# A nanobody against a HicB-like antitoxin domain

The surface this nanobody covered ran across strands and loops of the target and onto a neighbouring helix. The target was a HicB-like antitoxin domain-containing protein from Chloroflexota, possibly one domain of the full protein.

Target sequence: MTFSGVRARKAMTDDERERLIQEIVARPYRKVISGDDMEGYLAEAPELPGCVTAGATVDEALEMLRDAMEGWIECALAAGDPIPEPEATCA

Starting nanobody: EVQLQASGGGLVQAGGSLRLSCAASRSLSDLLLPGWYRQAPGKQRELVASINGQGHTNYPDSVKGRFAISRDNAENTVYLQMNSLKPEDTAVYYCNTWDKDRRAFWGQGTQVTVSS

All structures and outcomes came from computation, with nothing measured experimentally. Numbering is sequential along each chain, not by an antibody scheme. Every change was made in the nanobody, and each design was compared with the running best, initially the starting sequence.

## 1. Positions 56 and 100

His56→Leu + Lys100→Glu left the design about as likely to bind, by the model, and was not kept. In CDR2, leucine lay against the target's helical Gly71, as histidine had. Position 100 in CDR3 made no lasting contact with either charge.

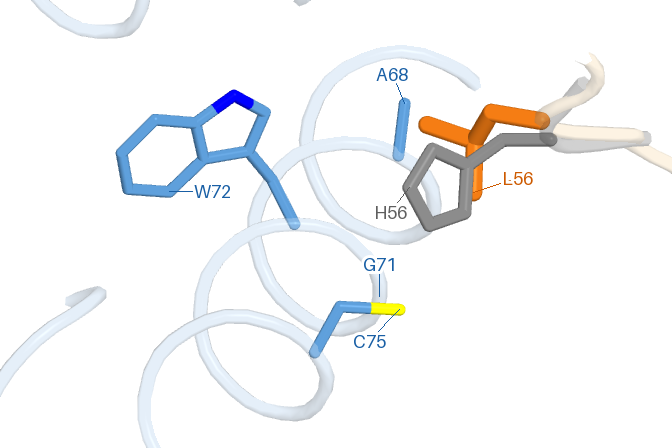
His56→Leu near target Gly71 and Trp72, with the old side chain gray, the new one orange and target residues blue. These views use one predicted model apiece and draw its polar contacts as dashes; a bond that most other predictions lack is treated as absent in the text.

## 2. Position 102

Arg102→Phe made binding less likely, by the model, and was dropped. This CDR3 arginine had rested on target Leu42 and formed a salt bridge with Glu44. Phenylalanine touched both without pairing charges, and a rigid ring may have sat poorly beside the carboxylate.

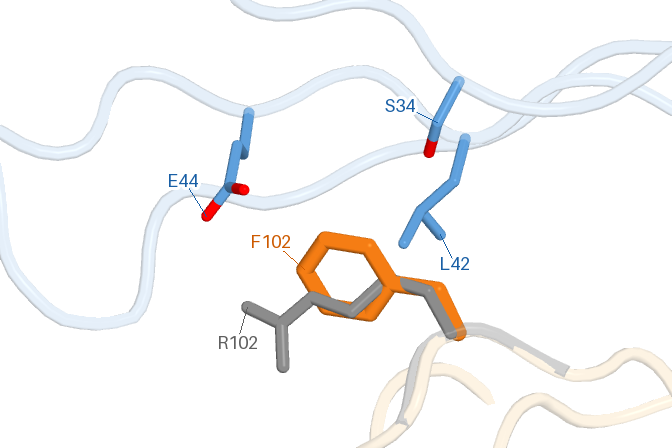
Arg102→Phe beside target Leu42 and Glu44.

## 3. Positions 54 and 98

With Gln54→Ile + Trp98→Met, the model rated binding far less likely, and the pair was discarded. No reliable binding arrangement emerged. Gln54 in CDR2 had only grazed the target, whereas Trp98 in CDR3 had covered target Gly40, Tyr41 and Leu42. Losing that broad ring was the likelier cause, though it was not isolated.

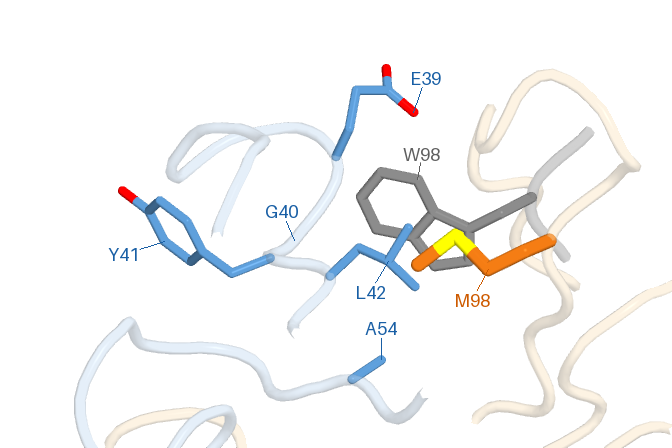
Trp98→Met near target Gly40, Tyr41 and Leu42.

## 4. Positions 58 and 98

Asn58→Asp + Trp98→Arg was far less likely to bind, by the model, and was set aside. In CDR2, position 58 traded its packing and backbone hydrogen bond at target Met64 for a bond to Thr53. Arg98 formed a salt bridge with target Glu39 and still met Leu42, but left Gly40 and Tyr41. New polar contacts apparently could not replace the lost packing.

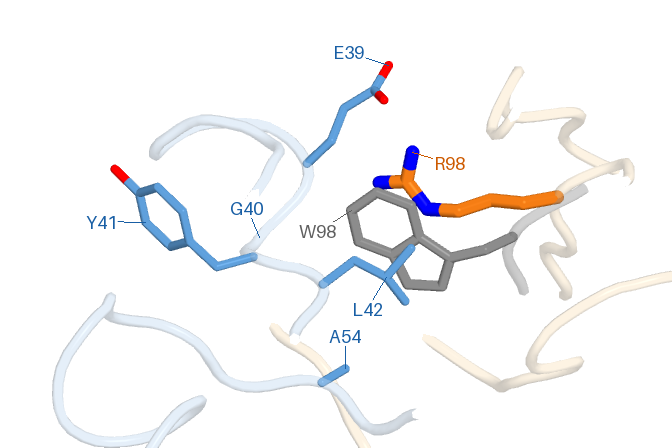
Trp98→Arg near target Glu39, Gly40, Tyr41 and Leu42.

## 5. Position 102

Arg102→Lys made no real difference to the modelled likelihood of binding, so arginine stayed. Lysine, also long and positive, preserved both the packing on target Leu42 and the salt bridge with Glu44.

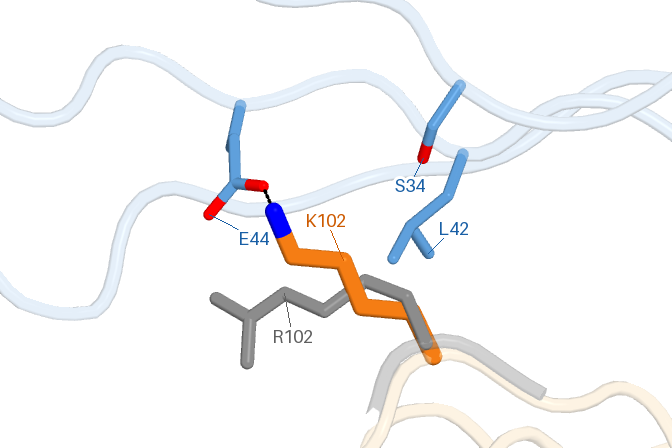
Arg102→Lys beside target Leu42 and Glu44.

## 6. Positions 59 and 102

After Tyr59→His + Arg102→Glu, binding was about as likely as before, by the model, and neither was retained. Position 59 in CDR2 only brushed target Met64 either way. Glu102 still leaned on target Leu42 but put a like charge near Glu44, suggesting that the salt bridge had contributed little.

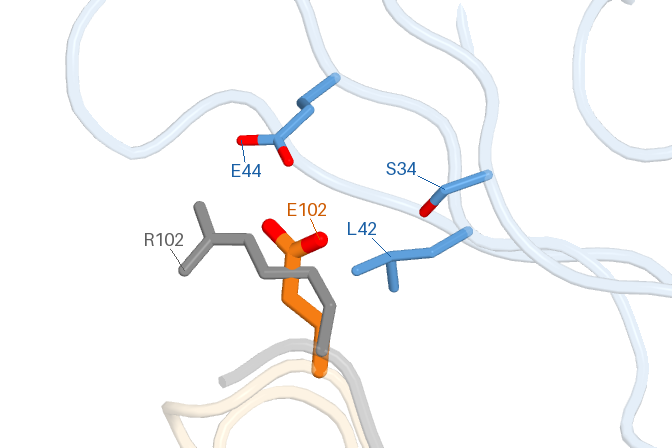
Arg102→Glu beside target Leu42 and Glu44.

## 7. Position 56

His56→Met made the nanobody more likely to bind, by the model, and gave a new running best. The contact moved along the target helix from Gly71 to Trp72. Methionine's flexible, nonpolar chain suits an aromatic face, and reaching that ring plausibly explained the gain.

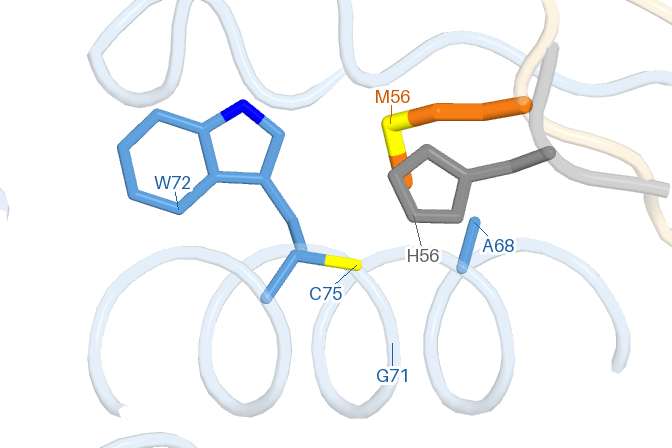
His56→Met near target Gly71 and Trp72.

## 8. Positions 32, 52 and 54

The model judged Leu32→Ile + Asn52→Asp + Gln54→His less likely to bind, and it was rejected. In CDR1, Leu32 had nestled against target Leu42 and Val52, while isoleucine only skimmed Leu42. In CDR2, Asp52 lost asparagine's hydrogen bond to the target's Gly50 backbone, perhaps because aspartate cannot donate one. Position 54 stayed marginal, and a bond gained from nanobody Asn58 to the target's Met64 backbone did not compensate.

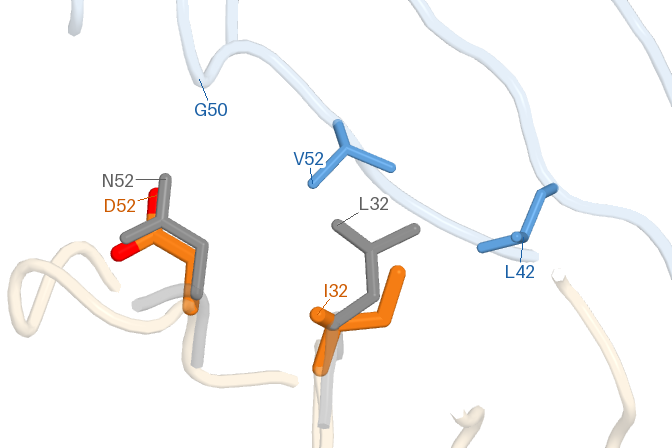
Leu32→Ile + Asn52→Asp near target Leu42, Gly50 and Val52.

## 9. Positions 33, 58 and 59

Leu33→Tyr + Asn58→Ser + Tyr59→Asp left binding far less likely, by the model, and went no further. Tyr33 in CDR1 covered target Val52, Thr53 and Ala54 as leucine had, but neighbouring Leu32 came off target Leu42. The shorter Ser58 lost a hydrogen bond to target Thr53 and scarcely reached Met64, while position 59 remained peripheral. Crowding at 33 and lost reach at 58 were both plausible causes.

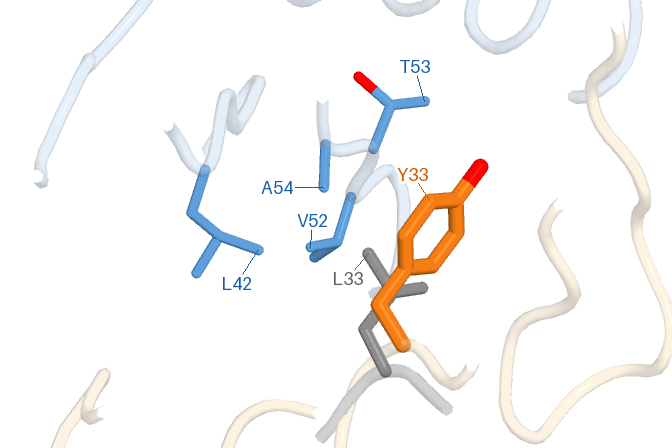
Leu33→Tyr near target Val52, Thr53 and Ala54.

## 10. Positions 34 and 54

Pro34→Leu + Gln54→Leu was more likely to bind, by the model, and became the running best. Leu54 settled onto the target's loop residue Gly50, which glutamine had only grazed. Position 34 in CDR1 made no persistent contact, though removing proline may have freed the backbone. Nanobody Ser50 and Asn52 gained hydrogen bonds to target Thr53 and the Val52 backbone, respectively, and Met56 reached Ala68, although Leu32 left Leu42. Neither change could be credited alone.

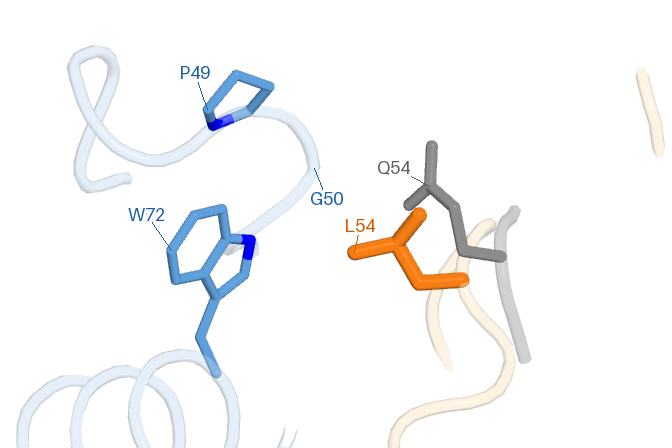
Gln54→Leu near target Pro49, Gly50 and Trp72.

## 11. Positions 56 and 102

Met56→Leu + Arg102→Asn left the modelled chance of binding roughly level and was not adopted. Leu56 exchanged target Ala68 for Gly71 but held Trp72, so leucine could apparently serve once it reached the ring. Asn102 kept target Leu42 without the salt bridge. Gains elsewhere, including a salt bridge from nanobody Lys64 to target Asp67, may have masked small losses.

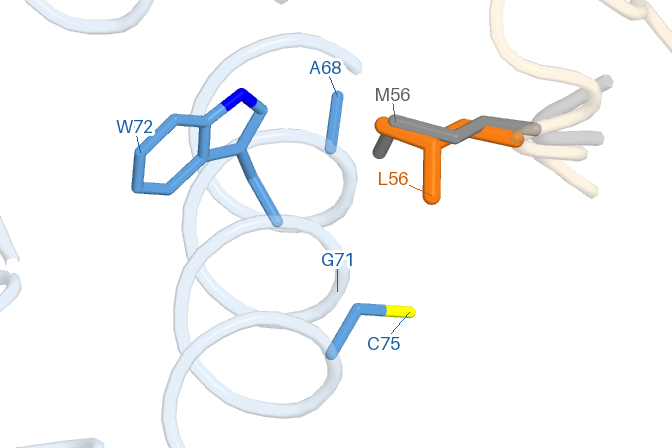
Met56→Leu near target Ala68, Gly71 and Trp72.

## 12. Position 58

By the model, Asn58→Tyr was less likely to bind, so asparagine remained. The ring lay on target Asp67 and Ala68 but gave up the hydrogen bond to Thr53. Its bulk seemed to disturb its nanobody neighbours: Ser50 also lost its Thr53 bond, and Met56 shifted from Ala68 to Gly71.

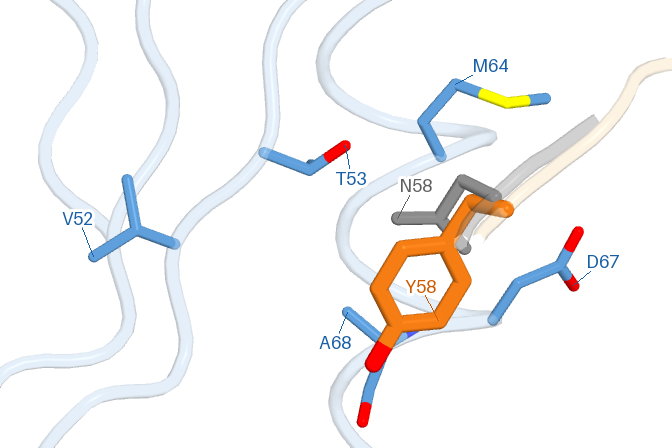
Asn58→Tyr near target Thr53, Asp67 and Ala68.

## 13. Positions 33, 58 and 102

Leu33→Val + Asn58→Gln + Arg102→Met made binding more likely, by the model, and all three were carried forward. Gln58 left target Thr53 for the helix, lying along Met64, Asp67 and Ala68 and hydrogen bonding to Asp67. Val33 kept target Thr53 but not Ala54, and Met102 kept Leu42 without the salt bridge. Glutamine's extra reach was a plausible source of the gain, but was not tested alone.

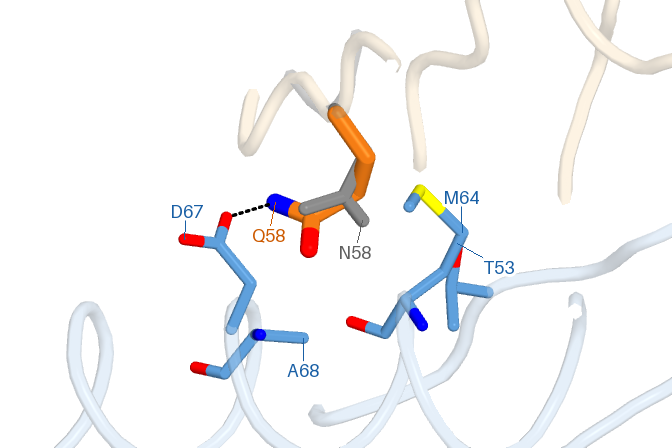
Asn58→Gln near target Met64, Asp67 and Ala68.

## 14. Positions 54, 56 and 58

Leu54→Arg + Met56→His + Gln58→Asn came out less likely to bind, by the model, and was abandoned. Arg54 kept target Gly50, touched Trp72 and hydrogen bonded to the Pro49 backbone. His56 bonded to target Asp67 but left Gly71 and Trp72. Asn58 bonded to target Thr53 and Asp67 but no longer packed against Asp67 or Ala68. Added hydrogen bonds seemingly did not repay the lost nonpolar cover on the helix.

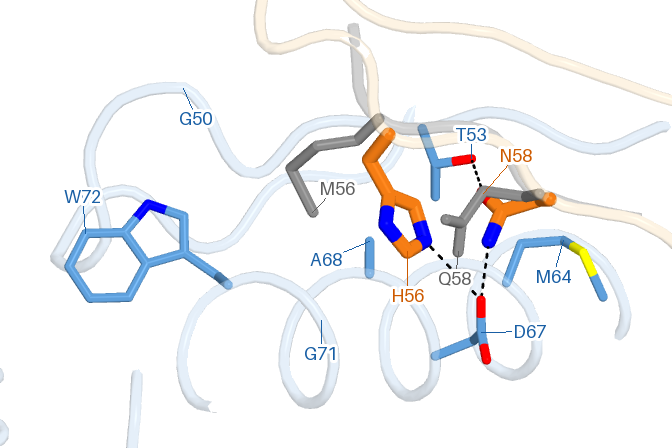
Gln58→Asn + Met56→His near target Asp67, Ala68 and Trp72.

## 15. Position 59

The model found Tyr59→Met about equally likely to bind, and tyrosine stayed. Both side chains only skirted target Met64. A new hydrogen bond from nanobody Tyr37 to the target's Gly55 backbone brought no evident benefit.

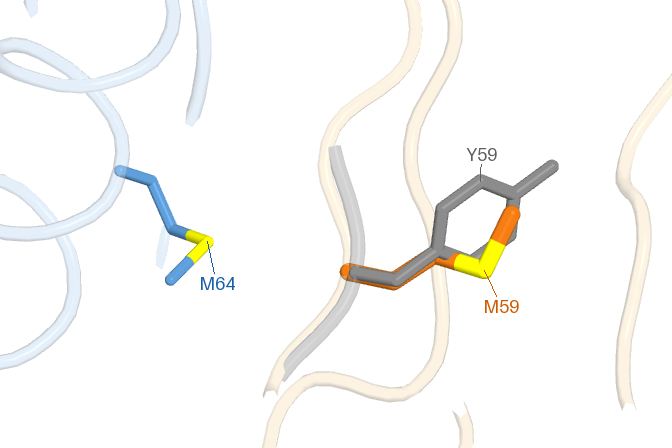
Tyr59→Met near target Met64.

## 16. Positions 33, 50 and 52

Val33→Asn + Ser50→Ala + Asn52→Gln was far less likely to bind, by the model, and was not kept. Polar Asn33 lost valine's packing on target Thr53, and Ala50 in CDR2 lacked the hydroxyl that had bonded to it. Gln52 gained Thr53 and kept its bond to the target's Val52 backbone, but lost the one to Gly50. Nanobody Met56 and Gln58 also shed helix contacts, suggesting that the disruption spread.

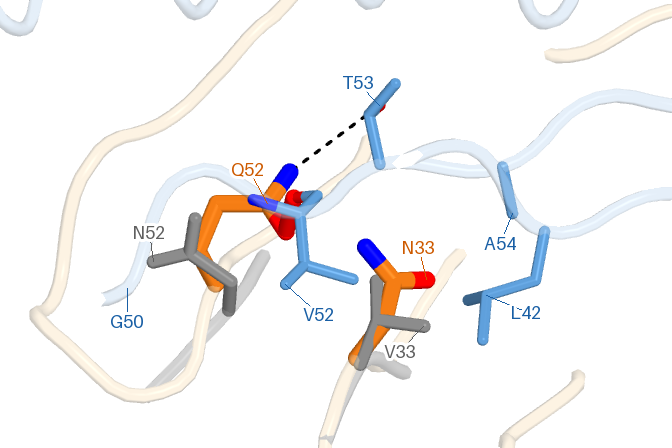
Asn52→Gln + Val33→Asn near target Gly50, Val52 and Thr53.

## The overall best and what the target wants

Design 13 was best overall, carrying Leu33→Val + Pro34→Leu + Gln54→Leu + His56→Met + Asn58→Gln + Arg102→Met. By the model, it was far more likely to bind than the start, with a confidently predicted interface.

Final nanobody: EVQLQASGGGLVQAGGSLRLSCAASRSLSDLLVLGWYRQAPGKQRELVASINGLGMTQYPDSVKGRFAISRDNAENTVYLQMNSLKPEDTAVYYCNTWDKDMRAFWGQGTQVTVSS

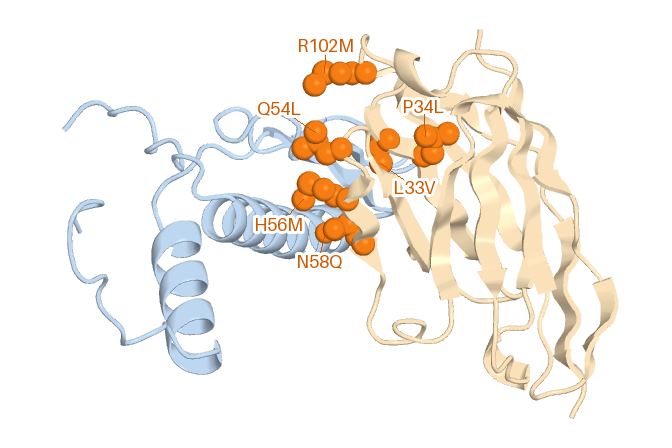
The final complex, with the target pale blue, the nanobody pale orange and side chains differing from the start as orange spheres.

Along the target helix, the predictions favored a nonpolar chain at nanobody position 56 reaching Trp72, the only gain isolated, and glutamine at 58 spanning Met64 to Ala68. Around the target's Gly50 to Thr53, they favored small, nonpolar Val33, hydrogen bonding from Ser50 and Asn52, and Leu54, all judged within combinations. Trp98 over target Gly40 to Leu42 appeared essential, though it was never replaced alone. Untested framework residues supplied further contact: Tyr37 at target Gly55 and Ala56, Arg45 at Met38, Leu47 at Glu60 and Met64, and Trp106 at Glu39.

Position 102 tolerated varied flexible side chains on target Leu42, regardless of charge, and position 59 seemed to matter little. The predictions argued against aromatic rings at 58 and 102, and against trading nonpolar packing for extra hydrogen bonds or salt bridges.